# Substitutions in an antibody Fv modelled against a bacterial HMA domain-containing protein

Target, a bacterial HMA domain-containing protein: MALKLKVPNIACEGCAETITESIHTMEPDAKVEVDVQAKTVTVESTASEESIKQSIVAAGYEIEGYQ

Starting Fv, with heavy (HC) and light (LC) chains each numbered sequentially: VH: EVQLVESGGGLVQPDGSLRLSCAVSGYSISIGLPMNWIRQAPGKGLEWVASVWPSGTTFYNPSVKGRITISRDDSKNTFYLQMNSLRAEDTAVYYCARRVRTSSGESKEVWGQGTLVTVSS VL: DIQLTQSPSSLSASVGDRVTITCRASQSLFHPGVNFLNWYQQKPGKAPKLLIYAADKLESGVPSRFSGSGSGTDFTLTISSLQPEDFATYYCQQKFDYPQTFGQGTKVEIK

Predicted starting complex, target first:
Amino acid sequence: MALKLKVPNIACEGCAETITESIHTMEPDAKVEVDVQAKTVTVESTASEESIKQSIVAAGYEIEGYQ
Amino acid sequence: EVQLVESGGGLVQPDGSLRLSCAVSGYSISIGLPMNWIRQAPGKGLEWVASVWPSGTTFYNPSVKGRITISRDDSKNTFYLQMNSLRAEDTAVYYCARRVRTSSGESKEVWGQGTLVTVSS
Amino acid sequence: DIQLTQSPSSLSASVGDRVTITCRASQSLFHPGVNFLNWYQQKPGKAPKLLIYAADKLESGVPSRFSGSGSGTDFTLTISSLQPEDFATYYCQQKFDYPQTFGQGTKVEIK
């Protein structure tokens, strides 16, 4: 099941790399797509929605909602 | 194992055109992080050329904007760099690079071997 | 555009020496808790190899004698004990903003 989140403080390629690595530290098999222009993160994983959100927040990024 | 292989380089005359390819194996280009093209003139430093994201969004170095177009073909798992109106200063080795996740779960940045473009009259 | 200035441009060192290379950015590379500064090693005729990302994080497979430090605008690459295979050119790179940019390089030569 794919989770798509709005992450408004994404600005750059470095942001995308940071978010992706944080999610993969928790769930190595997750498929992560970051859209820098739309400022969204899409995650396909068996991990819980809350765990994924916590990984993004732990990386220093804000979640404003669902896409 | 993930591999990136550049091709399409060669000798071209000023104002000529050339299309470079970056073929990706062992990883799907339709997801993940952007592909970057970086170049290096002989004896010089590294210069970022362009990026293309899985969404299709592109970014270009101002020094090449309007003359170079980056694109992708997901069905061939390949990225392209279309180079037009070539000049002597475009002479360089061109690399493609991206961050990938290997089959063992390791996250790493992978570079191709490079392809040489020589622009001379 | 963000300019990166490396110092020194070249240095000579002996095996076993501690080597430091600096990279100064024309503006801060800090964005929420991370500095978007990478370090690369390049040997003649080869593609660059990523050593350090996010200013201080070691890339997988890179020896622990390499380390990165710094924040904001001032960054350092350190090789704690130089080995024969470490003679190369080193580049810093920022992925904070487009256009991405590299420092001019630092060549590390055998003394």

All structures and effects were computed from structure predictions, and none was measured.

## CDR-H2 and CDR-L3

In trial 1, HC p.Thr57Ser probably left recognition of the target intact, according to the model. The threonine, in CDR-H2, had only grazed target Gln37, whereas serine lay against it and formed a hydrogen bond. This closer contact brought no clear benefit, and the starting design was kept.

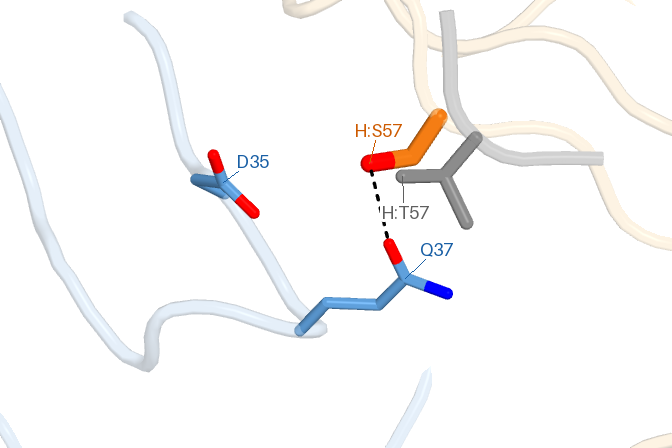
HC p.Thr57Ser with target Asp35 and Gln37, showing the old side chain in gray, the new one in orange and target residues in blue. The close-ups each come from a single predicted structure, whose polar contacts are dashed; some don't hold up in repeat predictions, and the text doesn't count them.

Trial 2 set HC p.Trp53Phe + LC p.Gln100Leu against the starting design, and predicted binding was stronger. In CDR-H2, tryptophan had rested on target Glu13, Ala16 and Val36, while phenylalanine kept only Val36. In CDR-L3, leucine gave up the glutamine's hydrogen bond to target Glu13. New hydrogen bonds, however, joined HC Ser51 to target Glu13, and HC Ser55 and Thr57 to target Asp35. The smaller ring may have let CDR-H2 settle closer, but neither substitution was tested alone. Both were carried forward.

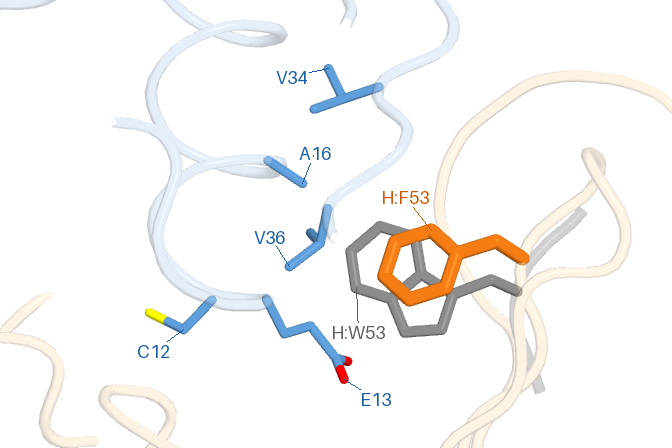
HC p.Trp53Phe with target Cys12, Glu13, Ala16, Val34 and Val36.

## The HC loops and accompanying LC positions

In trial 3, the HC p.Pro34Lys + LC p.Lys57Tyr variant was predicted to bind far less tightly than the best design so far. The CDR-H1 proline had lain against target Glu13, and the CDR-L2 lysine had brushed target Glu21. The variant could not be placed reliably on the target. Lysine might seem suited to a glutamate, but replacing proline may have loosened the loop. Either substitution could have been responsible, and both were dropped.

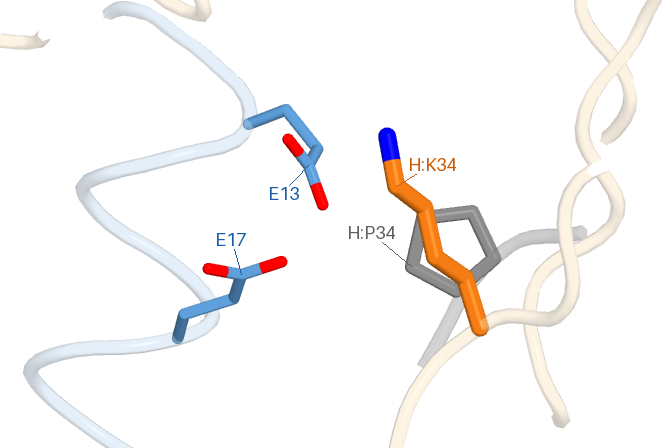
HC p.Pro34Lys with target Glu13 and Glu17.

In trial 4, HC p.Pro54Tyr + LC p.Leu100Ala rendered the binder much less potent in the prediction. The CDR-H2 proline had been in faint contact with target Glu33, as had the leucine with target Glu13. No dependable complex emerged, and the pair was discarded. Such light contacts did not explain the loss, although a reshaped CDR-H2 or a cavity left by the leucine might have contributed.

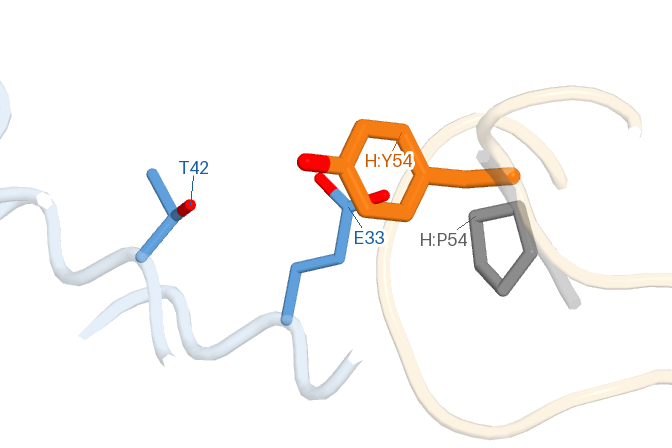
HC p.Pro54Tyr, laid onto the earlier design's pose, with target Glu33 and Thr42.

In trial 5, HC p.Arg101Pro was not expected to alter affinity appreciably. Proline leaned on target His24 as the CDR-H3 arginine had, suggesting that this contact did not require a positive charge. HC Arg99 moved against target Glu17, but the negatively charged HC Glu109 also approached that glutamate. Arginine was retained.

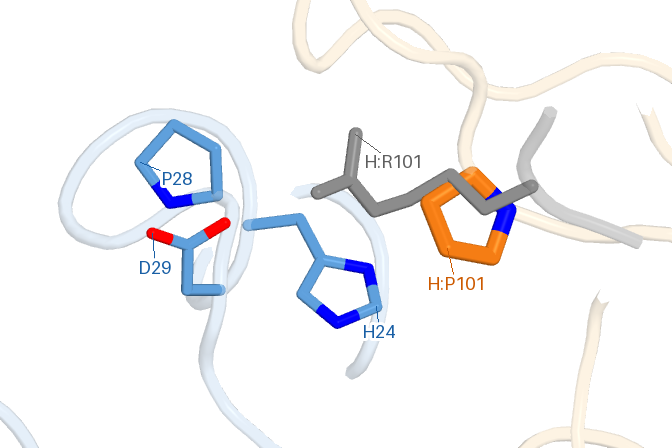
HC p.Arg101Pro with target His24, Pro28 and Asp29.

With HC p.Phe53Val in trial 6, engagement of the target was predicted to be severely impaired. Phenylalanine had covered target Val36, whereas the valine variant had no trustworthy binding mode. Since both tryptophan and phenylalanine had supported a complex, this position probably needed the reach and broad face of a ring, beyond simple hydrophobicity. Phenylalanine stayed.

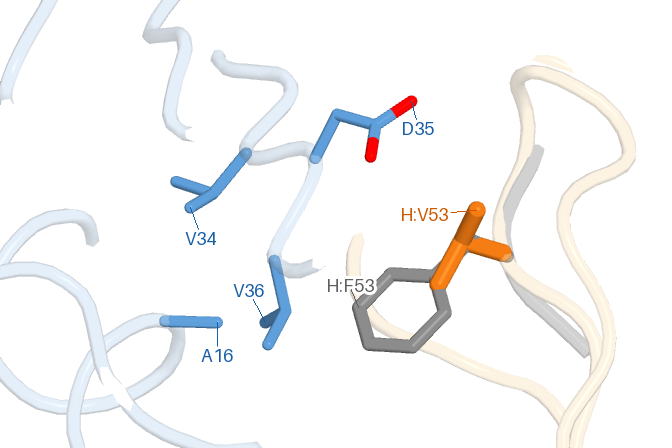
HC p.Phe53Val, laid onto the earlier design's pose, with target Ala16, Val34, Asp35 and Val36.

In trial 7, HC p.Ser55Asp probably impaired recognition, according to the model. The CDR-H2 serine had formed a hydrogen bond with target Asp35 and a backbone-mediated one with target Glu33. Aspartate lost these and put a negative charge beside target Asp35, which also lost its bond to HC Thr57. Repulsion apparently outweighed a new hydrogen bond from HC Arg101 to target His24 and a contact between LC His31 and target Cys15. Serine was kept.

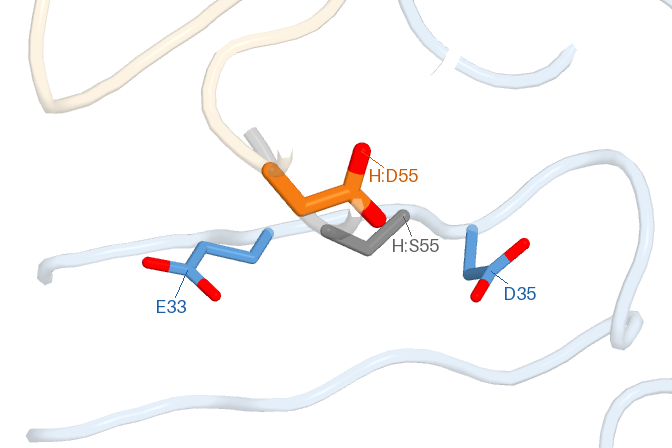
HC p.Ser55Asp with target Glu33 and Asp35.

Trial 8 compared HC p.Arg99Phe with the best design so far, and predicted binding was far weaker. The CDR-H3 arginine had made only glancing contact with target Glu17, yet the variant's position on the target became uncertain. The arginine may have offset the charge of target Glu13 and Glu17 or supported its own loop, roles that phenylalanine would fill poorly. The substitution was rejected.

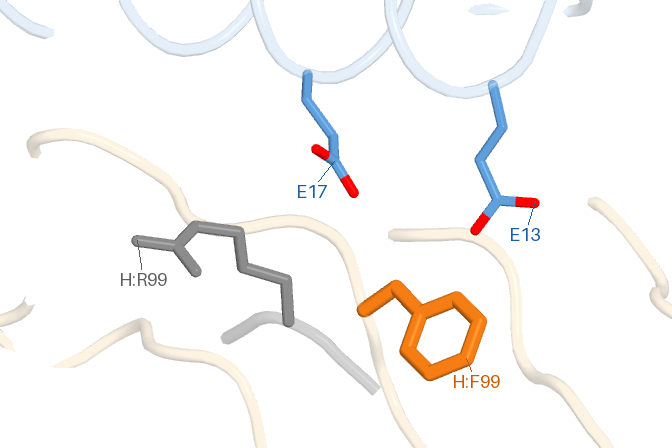
HC p.Arg99Phe, laid onto the earlier design's pose, with target Glu13 and Glu17.

## Around target Cys12, Glu13 and Asp35

In trial 9, the LC p.Phe96Ala variant was predicted to bind more tightly than the best design so far. Both the old and new CDR-L3 residues only skimmed target Cys12, so direct contact did not explain the gain. HC Phe53 reached target Val34, and LC His31 shifted from target Asn9 and Tyr61 to Cys12. Removing the ring may have allowed neighbouring loops to adjust. Alanine was carried forward.

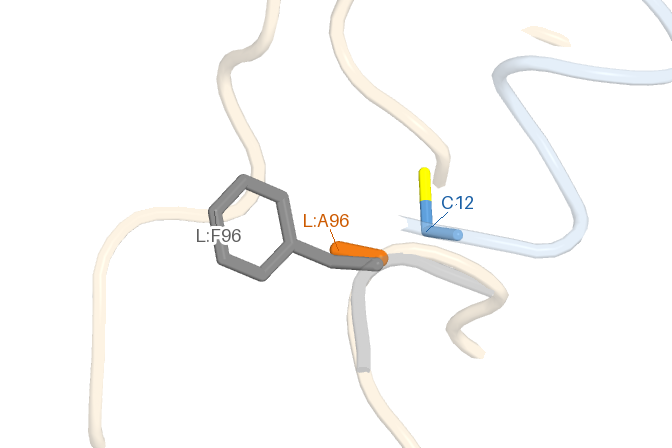
LC p.Phe96Ala with target Cys12.

In trial 10, HC p.Thr57His made the binder less potent in the model. Histidine preserved the hydrogen bond to target Asp35 but lost the threonine's contact with target Gln37, while HC Glu109 drew near the like charge of target Glu17. The rigid ring may have fitted less well than a small hydroxyl-bearing side chain. Threonine remained.

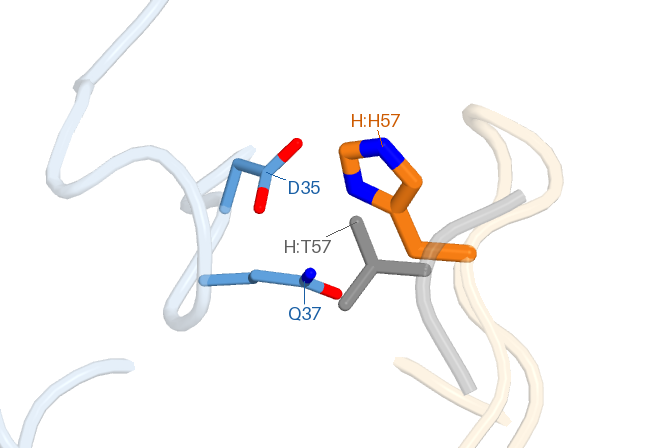
HC p.Thr57His with target Asp35 and Gln37.

In trial 11, HC p.Ser51Phe was expected to lower affinity sharply. This CDR-H2 serine had been hydrogen-bonded to target Glu13, and the variant yielded no convincing complex. Phenylalanine could not donate that bond and probably crowded the space occupied by the glutamate. It was not adopted.

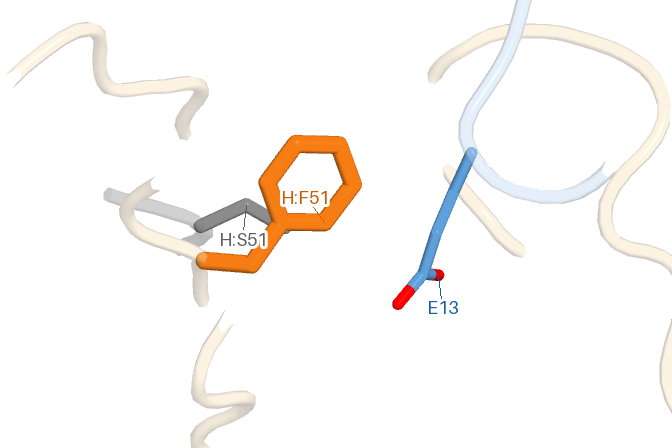
HC p.Ser51Phe with target Glu13.

With LC p.Tyr98Arg in trial 12, modelled engagement was greatly impaired. The CDR-L3 tyrosine had also been hydrogen-bonded to target Glu13, and with arginine the binding arrangement could not be established. Opposite charge was evidently insufficient, perhaps because the ring held its hydroxyl in a position that a flexible arginine could not match. Tyrosine was retained.

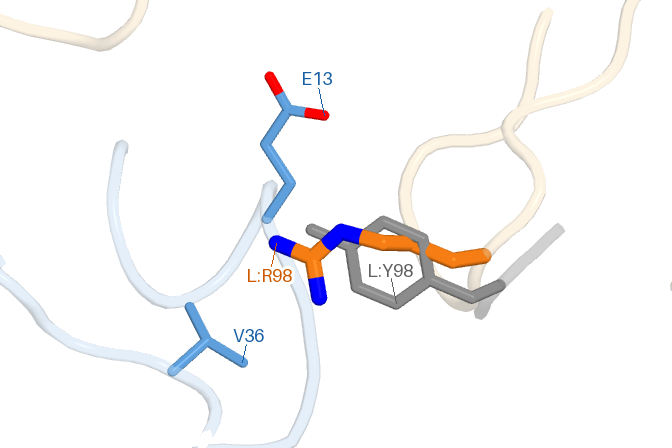
LC p.Tyr98Arg with target Glu13 and Val36.

## CDR-H1 and CDR-L1

In trial 13, HC p.Ile31Tyr probably enhanced recognition, according to the model. The CDR-H1 isoleucine had scarcely reached Lys31 on a target strand, whereas tyrosine lay against it. An aromatic face suits both the aliphatic stem and the positive tip of lysine, which may explain the gain despite HC Phe53 losing contact with target Val34. Tyrosine was carried forward.

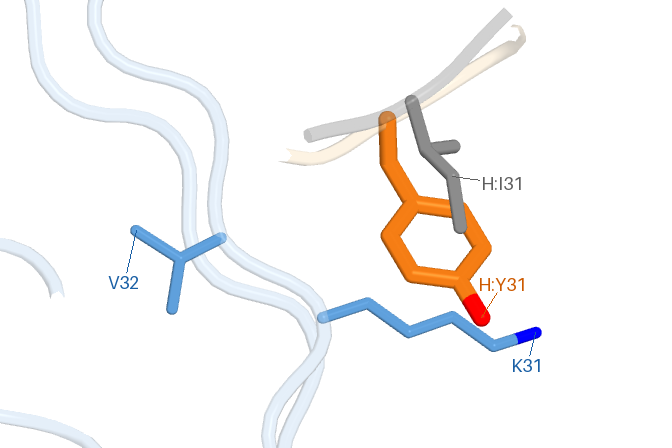
HC p.Ile31Tyr with target Lys31 and Val32.

Trial 14 compared LC p.Gly33Arg with the best design so far, and predicted binding was stronger. The CDR-L1 glycine had made no persistent contact. Arginine formed a hydrogen bond with the backbone of target Ala58 and lay across Ala59 and Gly60, at the end of a helix, where exposed carbonyls suit a positively charged donor. LC His31 regained its bond to the target Asn9 backbone but left Cys12, and LC Phe36 lost contact with target Thr18. Arginine was carried forward.

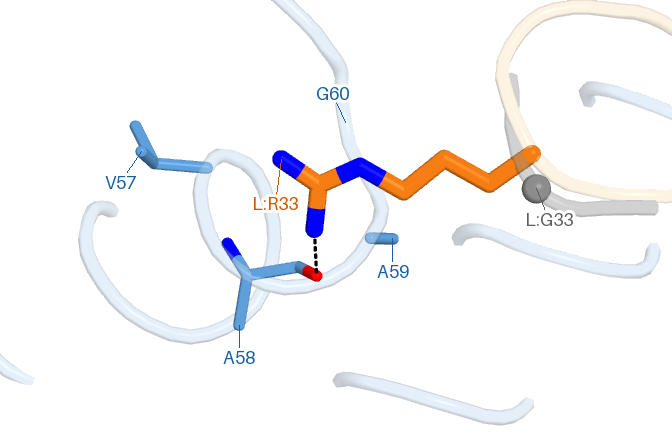
LC p.Gly33Arg with target Val57, Ala58, Ala59 and Gly60.

In trial 15, the LC p.Phe36Ile variant was predicted to bind less tightly than the best design so far. The CDR-L1 phenylalanine had spanned target Cys12, Gly14 and Cys15, while isoleucine touched only Gly14. A flat ring probably covered this patch better than a shorter, branched side chain, and phenylalanine was kept.

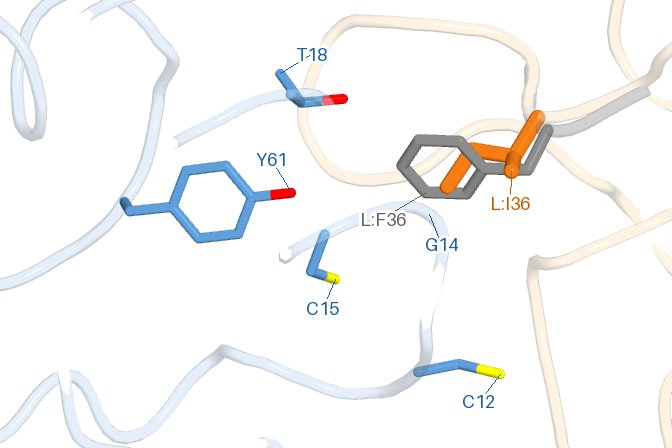
LC p.Phe36Ile with target Cys12, Gly14, Cys15, Thr18 and Tyr61.

## CDR-H2, CDR-L1 and the LC framework

In trial 16, HC p.Thr57Glu + LC p.Tyr53His left predicted potency about the same. Glutamate extended along target Asp35, Val36 and Gln37, forming hydrogen bonds with the Val36 and Gln37 backbone and the Gln37 side chain. It also brought a like charge near target Asp35, which lost its bonds to HC positions 55 and 57. HC Ser55 replaced HC Pro54 against target Glu33. In the LC framework, histidine lost the tyrosine's hydrogen bond to target Glu21. Gains and losses may have cancelled, and neither substitution was kept.

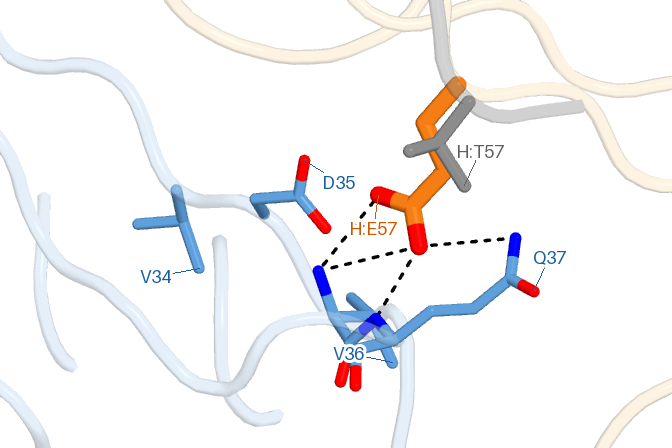
HC p.Thr57Glu with target Val34, Asp35, Val36 and Gln37.

In trial 17, HC p.Ser55Asp + LC p.Phe36Trp was expected to lower affinity substantially. Serine had bonded with target Glu33 and Asp35, and phenylalanine had covered target Cys12, Gly14 and Cys15. No reliable complex was obtained. Aspartate alone had done less harm in an earlier design, so the larger ring may have added to the loss, although it was not tested separately. Both were discarded.

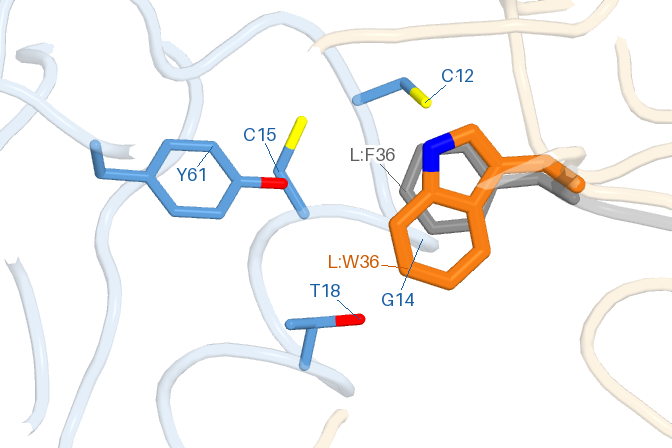
LC p.Phe36Trp with target Cys12, Gly14, Cys15, Thr18 and Tyr61.

With LC p.Tyr53His alone in trial 18, predicted engagement was largely preserved. Histidine again lost the hydrogen bond to target Glu21 and formed no lasting contact. HC Arg99 and Glu109 moved toward target Glu17, and HC Arg101 left target Pro28. The tyrosine's bond therefore seemed dispensable, which suggested that HC p.Thr57Glu had also been roughly neutral. The best design so far was unchanged.

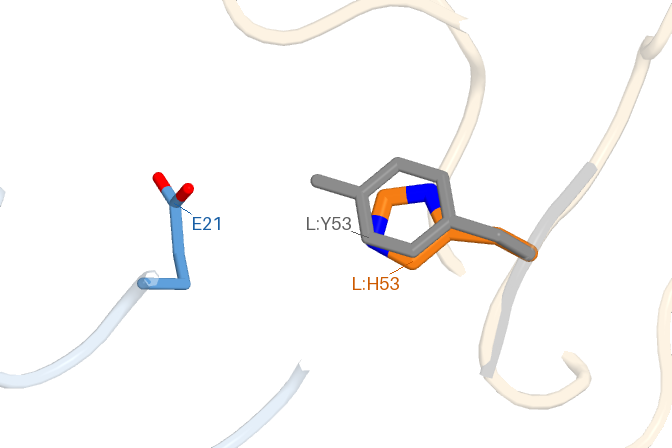
LC p.Tyr53His with target Glu21.

## The complete interface

The best design overall came from trial 14 and carried HC p.Ile31Tyr + p.Trp53Phe and LC p.Gly33Arg + p.Phe96Ala + p.Gln100Leu. Its interface was modelled with confidence, and it was predicted to bind far better than the starting design.

Final sequence: VH: EVQLVESGGGLVQPDGSLRLSCAVSGYSISYGLPMNWIRQAPGKGLEWVASVFPSGTTFYNPSVKGRITISRDDSKNTFYLQMNSLRAEDTAVYYCARRVRTSSGESKEVWGQGTLVTVSS VL: DIQLTQSPSSLSASVGDRVTITCRASQSLFHPRVNFLNWYQQKPGKAPKLLIYAADKLESGVPSRFSGSGSGTDFTLTISSLQPEDFATYYCQQKADYPLTFGQGTKVEIK

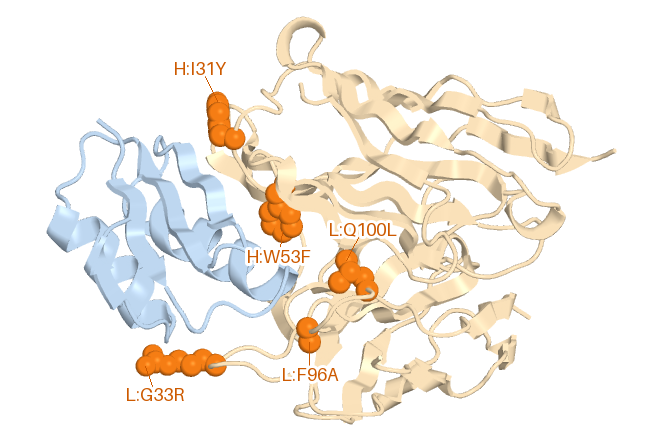
The final complex, with the target in pale blue, the binder in pale orange and side chains that differ from the start as orange spheres.

## What the predictions favored against this target

The predictions favored a ring of polar partners around target Glu13: hydrogen bonds from HC Asn36, HC Ser51 and LC Tyr98, and a salt bridge from LC Lys95, which also paired with target Glu17. HC Asn36 and LC Lys95 were never varied. Bulk at HC 51, arginine at LC 98 and phenylalanine in place of HC Arg99 were strongly disfavored.

Aromatic side chains were favored at HC 53 over target Val34 and Val36, at LC 36 over target Cys12, Gly14 and Cys15, and at HC 31 against target Lys31. Smaller, branched residues did worse at each. Arginine was preferred to glycine at LC 33, reaching the target Ala58 backbone, and alanine to phenylalanine at LC 96.

Beside target Asp35, the predictions favored small hydroxyl-bearing residues at HC 55 and 57, and disfavored aspartate at 55 and histidine at 57. Glutamate at 57 appeared tolerable, perhaps because it found other partners. HC 101 and LC 53 accepted the alternatives tried, whereas replacing HC Pro34 or Pro54 looked risky, on evidence from paired substitutions only.